The target was a DUF4174 domain-containing protein from Flavobacteriaceae.

Target sequence: MKRIANLALILFSISASAQEDFAKYKWRNRIVVLSTQDLTSEKFISQWERVKSSPKKLDDRNILLFALAKGRIYDKDLKALSGFHVSPLRKRYDIPTNFEGFTLIGKDGGVKMQKNVPFDVVAIFETIDNMPMRQREMRENLDD

Starting minibinder: DSIPRRFKRLKLKTIINLKEEKVNDAAKAGDSATMISTLKELIANVKEMRAKYPGANEAEMKAVLAESEALLAQVEAQ

This is the structural model for those sequences.
């Protein structure tokens, strides 16, 4: 029994993390957390696909994408991440337990925007593009 | 793939991910009955994925199928 349980954990454990929160991304990445009550719902899956359909726009703005459901955080491939304490994370970023929508966290670690599903992904990019730090980045990244 | 086909594929892939998670949780809890029932469902879902979406996530789906079948045999033999 104990040996089989260990083997099952090894076989299906593809992420290992000793200490997980979003603090390590501060000043490097913006974060979009898409919250749902059901990762398999049409509402979530369709919204998730729309966000993921703009990979160059996400990368250009240093956006990391996560999902949040039922006390777990999921990566961009919807694989569960270990080591996150979801209740403290919800408190820190003002994400209610029944919230269905996105939370945009800026590079300074602050909540910049929240909107319920359905939302227009363009609104995320436009909000970011109007921030002073983003405008500075665009000027600094110009290479003629 | 068309948008409707990619949506259906992502939904099935997500179901597969959640069942892998459920097997791991059951293993941590020593719950062999849940492991067995969930592994049977997982194997069926992976076979459906491979049949409906050949080539999609192929290496992963082959590995998950082999690992799930081996684990099911081990748990049922206990």
């Amino acid at each position: 029994m104990k040996r089989i349980a260990n083997l099952a954990l090894i076989l299906f454990s593809i992420s290992a993390s000793a200490q997980e929160d979003f603090a390590k991304y501060k000043w490097r990445n913006r974060i979009v957390v898409l919250s749902t009550q059901d990762l398999t719902s049409e509402k979530f899956i369709s919204q998730w696909e729309r966000v993921k359909s703009s990979p160059k726009k996400l990368d250009d703005r240093n956006i990391l994408l996560f999902a949040l459901a039922k006390g777990r955080i999921y990566d961009k491939d919807l694989k569960a991440l270990s080591g996150f304490h979801v209740s403290p994370l919800r408190k820190r970023y003002d994400i209610p337990t029944n919230f269905e929508g996105f939370t945009l966290i800026g590079k300074d670690g602050g909540v910049k925007m929240q909107k319920n599903v359905p939302f227009d992904v363009v609104a995320i990019f436009e909000t970011i593009d109007n921030m002073p730090m983003r405008q500075r980045e665009m000027r600094e990244n110009l290479d003629d | 793939d068309s948008i409707p086909r990619r949506f259906k594929r992502l939904k099935l892939k997500t179901i597969i991910n959640l069942k892998e998670e459920k097997v791991n949780d059951a293993a941590k809890a020593g719950d062999s009955a849940t492991m067995i029932s969930t592994l049977k469902e997982l194997i069926a879902n992976v076979k459906e994925m491979r049949a409906k979406y050949p080539g999609a996530n192929e290496a992963e789906m082959k590995a998950v199928l082999a690992e799930s079948e081996a684990l099911l045999a081990q748990v049922e033999a206990q």

Nothing here was measured; all structures and outcomes were computed predictions.

The first candidate put methionine in place of Val23, a residue on the binder's first helix that rested against the target's Phe12. Of the two, the starting design and this variant, the better predicted binder was the starting design by far, so it remained the incumbent. The variant could not be placed reliably on the target. Possibly the longer side chain did not fit where compact valine had.

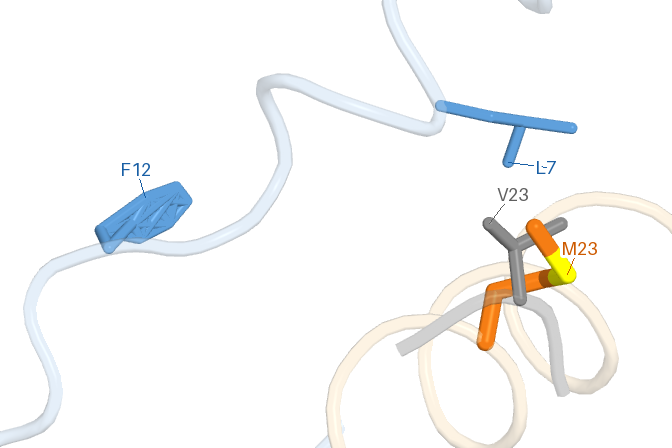
Methionine (orange) in place of the binder's Val23 (gray), with the target's Leu7 and Phe12 in blue. The close-ups each come from a single predicted structure, whose polar contacts are dashed; the text goes by what most predictions agree on, which may be fewer bonds.

Next came histidine in place of Asp25, a first-helix residue that formed a salt bridge with the target's Arg72. In terms of predicted binding, this was a step backward from the incumbent. No dependable pose emerged, but histidine cannot supply a negative charge, so losing the pairing with arginine was the likely cost.

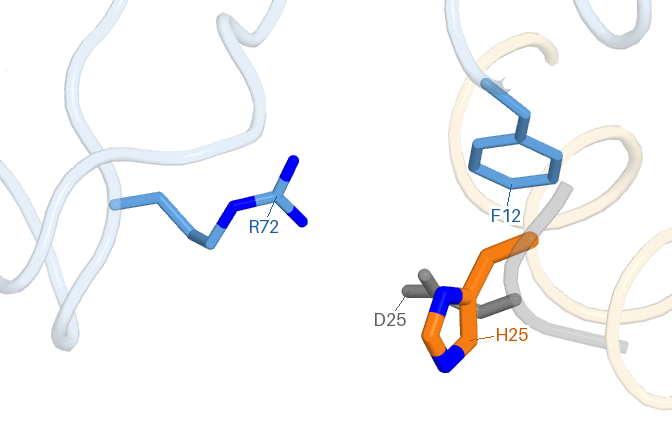
Histidine in place of the binder's Asp25, with the target's Phe12 and Arg72.

On the third helix, tyrosine was tried in place of Ser68, which only grazed the target's Phe12. The variant was predicted to lose affinity and was dropped. Its binding geometry was uncertain, and serine's marginal contact offered little explanation for the loss.

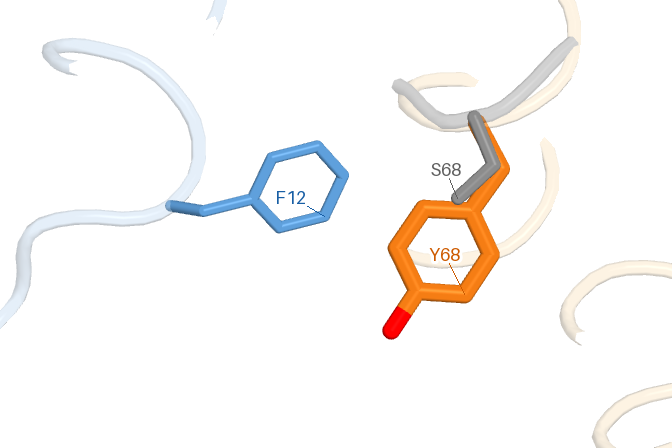
Tyrosine in place of the binder's Ser68, overlaid on the earlier design's pose, with the target's Phe12.

Another candidate had tyrosine in place of Glu21. This first-helix glutamate lay against the target's Arg72, Tyr74 and Ala80, forming a salt bridge to the arginine and a hydrogen bond to the tyrosine. The mutation rendered the binder far less potent in the prediction and was discarded. There was no trustworthy pose, but a bulky neutral ring probably could not reproduce glutamate's combination of charge, hydrogen bonding and fit.

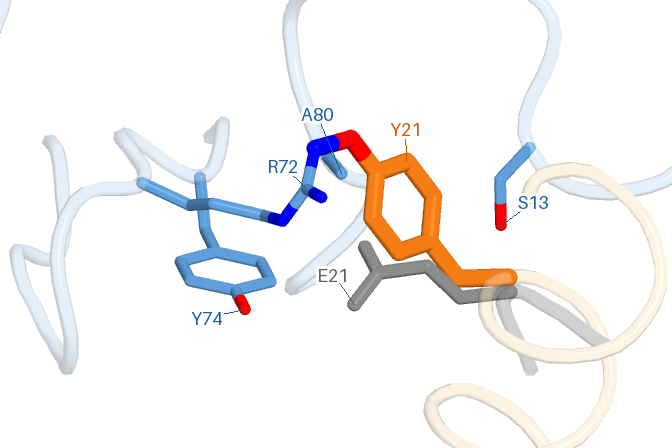
Tyrosine in place of the binder's Glu21, with the target's Ser13, Arg72, Tyr74 and Ala80.

Glycine then went in place of Asp25, again replacing a salt-bridge partner of the target's Arg72. Between incumbent and variant, the incumbent was by far the better predicted binder. The variant had no well-defined placement. Both replacements here removed the negative charge, and glycine's tendency to destabilize helices may explain why its penalty was larger than histidine's.

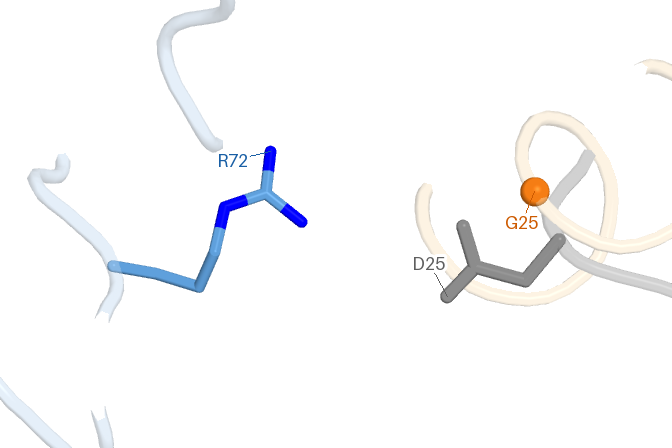
Glycine in place of the binder's Asp25, with the target's Arg72.

Alanine was tried in place of Asn24, which sat on the first helix against the target's Phe12. For predicted binding this was an improvement, and the variant became the incumbent. The binder shifted on the target, and Ala24 contacted the target's Ile10. A small, nonpolar, helix-favoring residue plausibly suited this hydrophobic stretch better than an amide, though the shift made a single cause hard to assign.

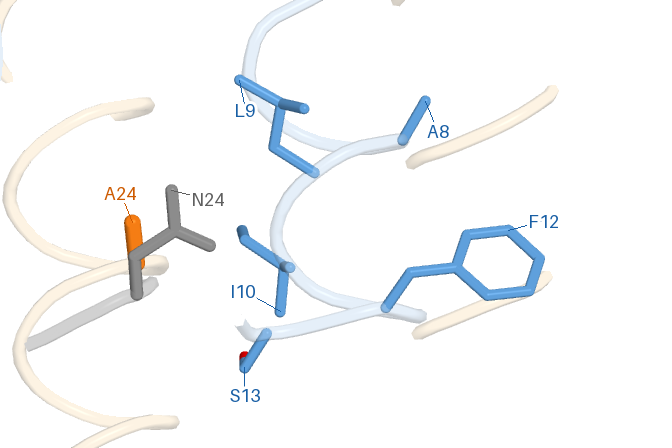
Alanine in place of the binder's Asn24, with the target's Ala8, Leu9, Ile10, Phe12 and Ser13.

With Ala24 retained, the next candidate put tyrosine in place of Ile15, a first-helix residue that just brushed the target's Thr40. It was predicted to lose a great deal of affinity and was set aside. No reliable complex was obtained. So light a contact did not explain so large a loss, although the ring may have been too big for the site.

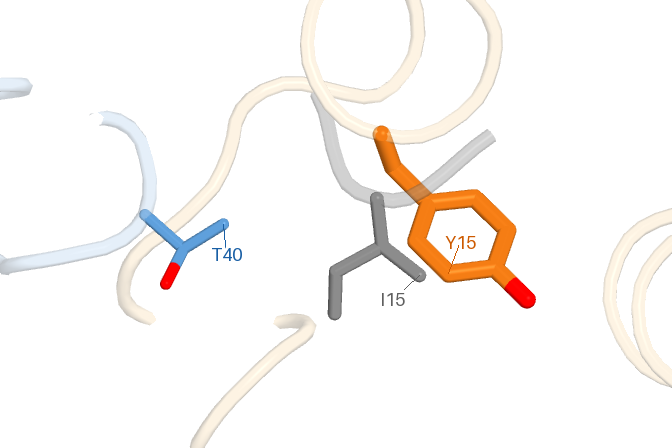
Tyrosine in place of the binder's Ile15, overlaid on the earlier design's pose, with the target's Thr40.

Lysine went in place of Phe7, which lay early in the first helix against the target's Ser46. This made the binder far less potent in the calculation, and the incumbent stayed. The variant's position on the target was unresolved, leaving the cause unclear. Any attraction between lysine and the target's nearby Glu49 was apparently not enough.

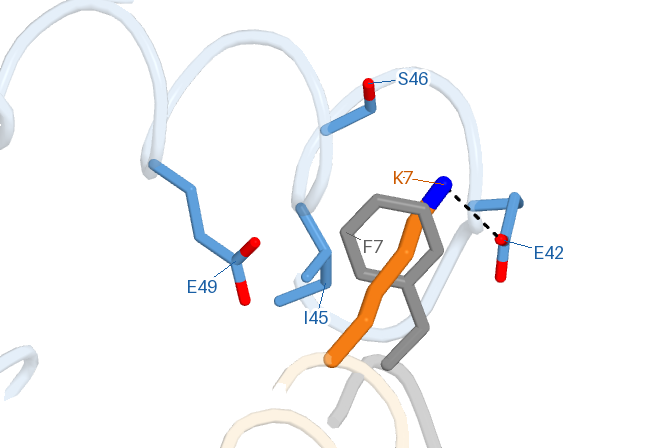
Lysine in place of the binder's Phe7, with the target's Glu42, Ile45, Ser46 and Glu49.

Back on the third helix, aspartate was tried in place of Ser68, which now lightly touched the target's Leu7. Of the two designs, the incumbent was expected to bind better and was kept. Asp68 only skimmed the target's Arg3 and Ile4, and the pose moved. The binder's Thr14 gained contact with the target's Leu78, but its Lys11 left the target's Ile45, and its Glu60 lost a salt bridge to the target's Lys79. Those losses may have outweighed the gain. Since tyrosine had also fared worse, this position perhaps preferred a small, neutral residue.

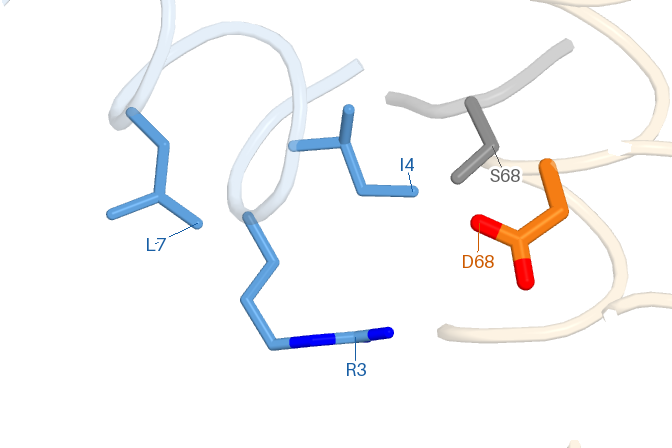
Aspartate in place of the binder's Ser68, with the target's Arg3, Ile4 and Leu7.

The following candidate had glutamine in place of Glu20, a first-helix residue salt-bridged to the target's Lys79. In modelled binding it improved on the incumbent and took its place, carrying Ala24 along. Gln20 lay against the target's Phe12 in a shifted pose. The binder's Thr14, Ile15 and Val23 picked up the target's Leu78, Thr40 and Phe12 respectively, while its Lys11 lost the target's Ile45. The added packing probably more than paid for the salt bridge, particularly as the binder's Glu60 still paired with Lys79.

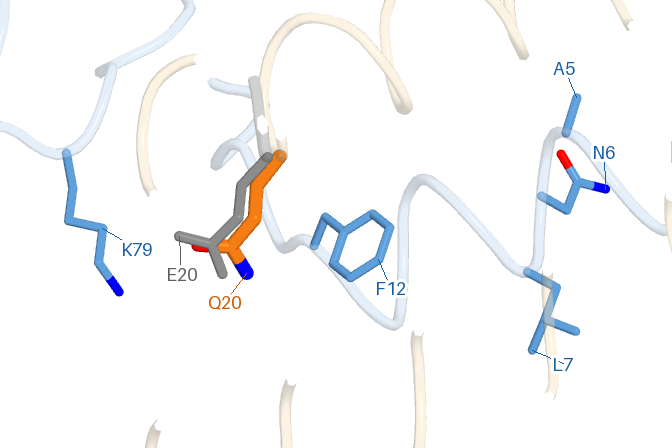
Glutamine in place of the binder's Glu20, with the target's Ala5, Asn6, Leu7, Phe12 and Lys79.

Valine was then put in place of Thr14, where the first helix met the target's Leu39 and Leu78. The variant was predicted to keep about the incumbent's affinity and was not adopted. Val14 touched the same leucines, while the binder's Lys11 regained the target's Ile45 and its Ile15 lost the target's Thr40. Valine and threonine have similar branched shapes, which suggested that shape mattered more here than the hydroxyl.

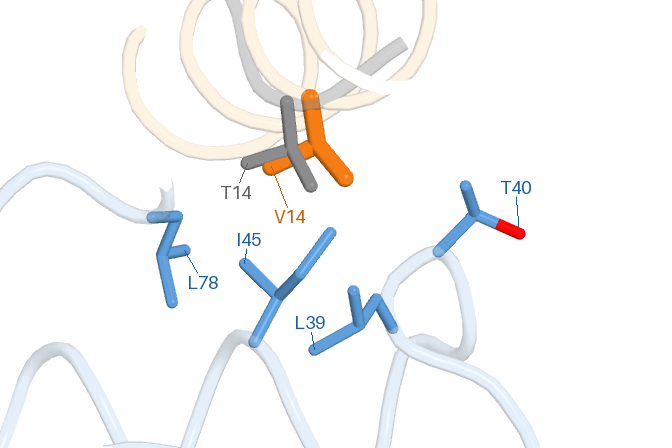
Valine in place of the binder's Thr14, with the target's Leu39, Thr40, Ile45 and Leu78.

Lysine in place of Glu67 reversed the charge of a third-helix residue resting on the target's Leu11. The mutation left the binder less potent, by prediction, and was not kept. Lys67 touched both Leu11 and Phe12 of the target, so the contacts did not account for the decline. The reversal may have upset the electrostatics within the binder or across the interface.

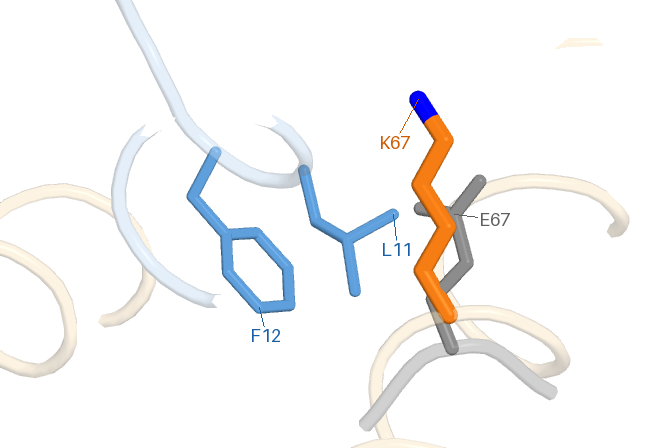
Lysine in place of the binder's Glu67, with the target's Leu11 and Phe12.

Next was asparagine in place of Phe7, whose ring now lay against the target's Ser46 and Glu49. Of the pair, the variant was by far the better predicted binder, and it became the incumbent. Asn7 met the target's Ile45. The binder's Leu10 gained contact with the target's Trp48 and its Lys11 with Ile45, although its Met35 lost the target's Ile4. A shorter, neutral side chain may have let the first helix settle against this target helix, which long, charged lysine presumably could not do.

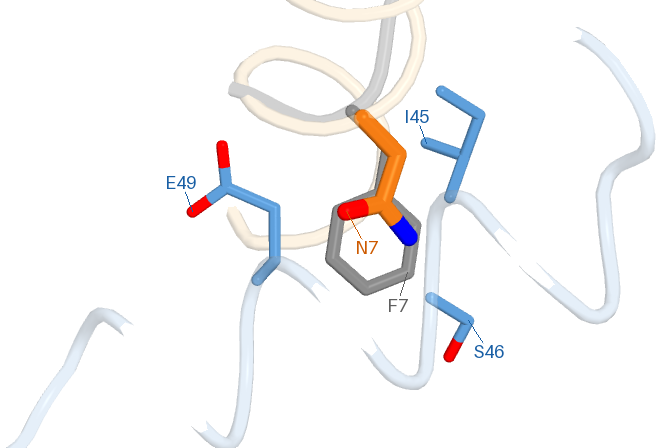
Asparagine in place of the binder's Phe7, with the target's Ile45, Ser46 and Glu49.

On that background, leucine went in place of Lys11, a first-helix residue lying across the target's Thr40 and Ile45. For computed binding this was a large step backward, and the incumbent held. No convincing pose was found. Lysine can pack with its flexible stem while keeping its charged tip in water, and branched leucine may have been unable to fit the same way.

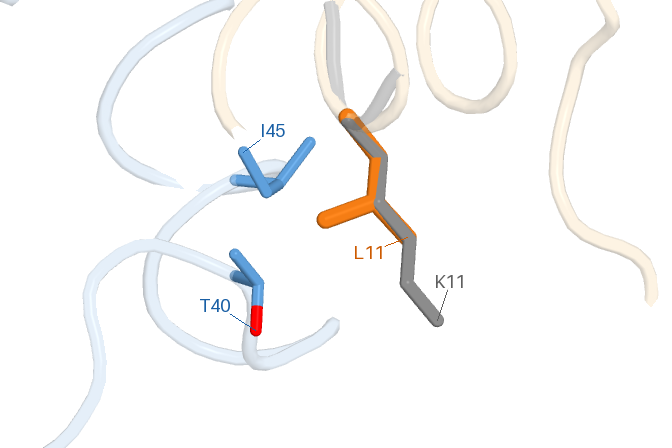
Leucine in place of the binder's Lys11, overlaid on the earlier design's pose, with the target's Thr40 and Ile45.

Isoleucine was tried in place of Leu71, which reached from the third helix to the target's Ala8 and Phe12. This candidate was expected to retain roughly the incumbent's affinity, and leucine stayed. Ile71 contacted the target's Leu11 instead, apparently trading one hydrophobic fit for a comparable one.

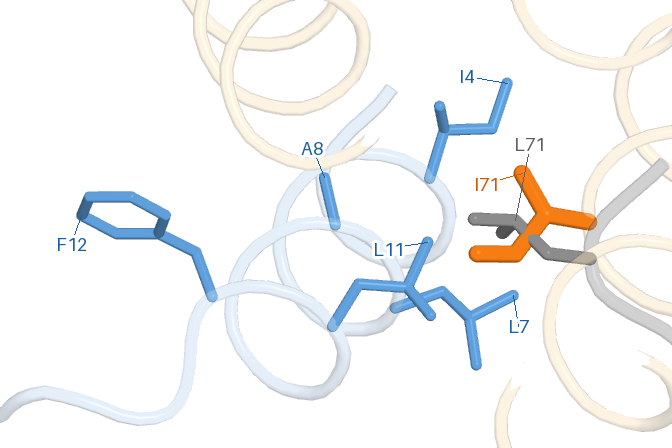
Isoleucine in place of the binder's Leu71, with the target's Ile4, Leu7, Ala8, Leu11 and Phe12.

Tyrosine was put in place of Asn17, a first-helix residue that hydrogen-bonded to the backbone of the target's Asp77 and Leu78 and leaned on its Lys79. The mutation was predicted to render the binder less potent and was dropped. Tyr17 still touched Lys79, but the backbone hydrogen bonds were gone. Their loss probably dominated, even though the binder's Met35 regained the target's Ile4 and its Lys13 no longer sat near the like-charged Lys79.

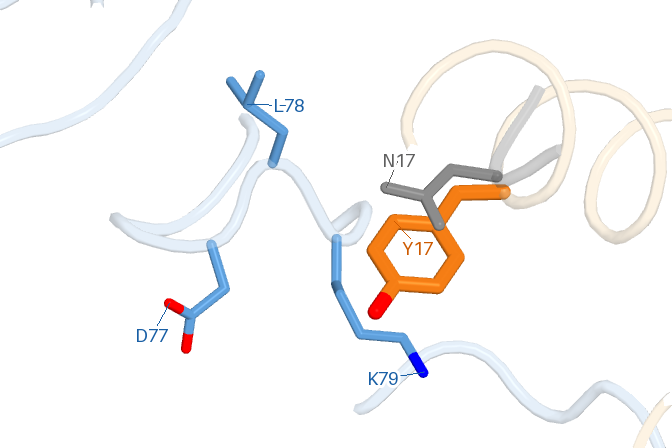
Tyrosine in place of the binder's Asn17, with the target's Asp77, Leu78 and Lys79.

The best design overall carried alanine in place of Asn24, glutamine in place of Glu20 and asparagine in place of Phe7. It was predicted to bind far better than the starting design, with a confidently modelled interface.

Final sequence: DSIPRRNKRLKLKTIINLKQEKVADAAKAGDSATMISTLKELIANVKEMRAKYPGANEAEMKAVLAESEALLAQVEAQ

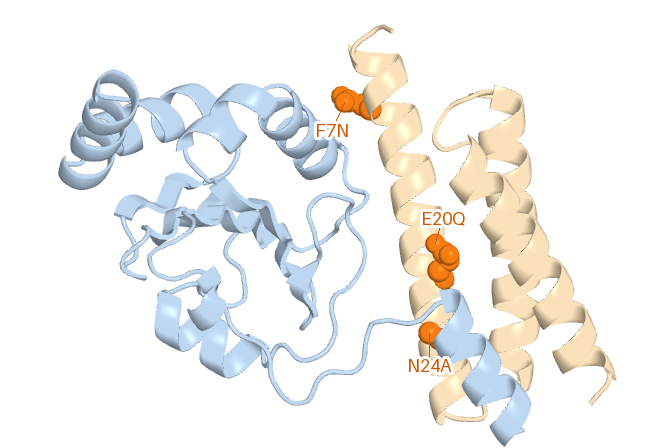
The final complex, with the target in pale blue, the binder in pale orange and the side chains that differ from the start as orange spheres.

For this target, the predictions favored a binder whose first helix carried most of the interface. Its polar anchors were acidic residues at positions 21 and 25, facing the target's Arg72, and asparagine at 17, bonded to the backbone of the target's Asp77 and Leu78. The binder's Leu10 and Leu18 added hydrophobic packing but were never varied. Near the target's Ile45, the preferred binder residues were a short, neutral asparagine at 7 and lysine at 11, while threonine or valine served about equally at 14.

Against the target's hydrophobic stretch around Phe12, the predictions favored neutral glutamine at binder position 20, compact valine at 23 and alanine at 24. On the third helix they favored glutamate at 67, serine at 68 and either leucine or isoleucine at 71. The changes they disfavored were removing the acids at 21 or 25, tyrosine at 15, 17 or 68, aspartate at 68, methionine at 23, leucine at 11, and lysine at 7 or 67.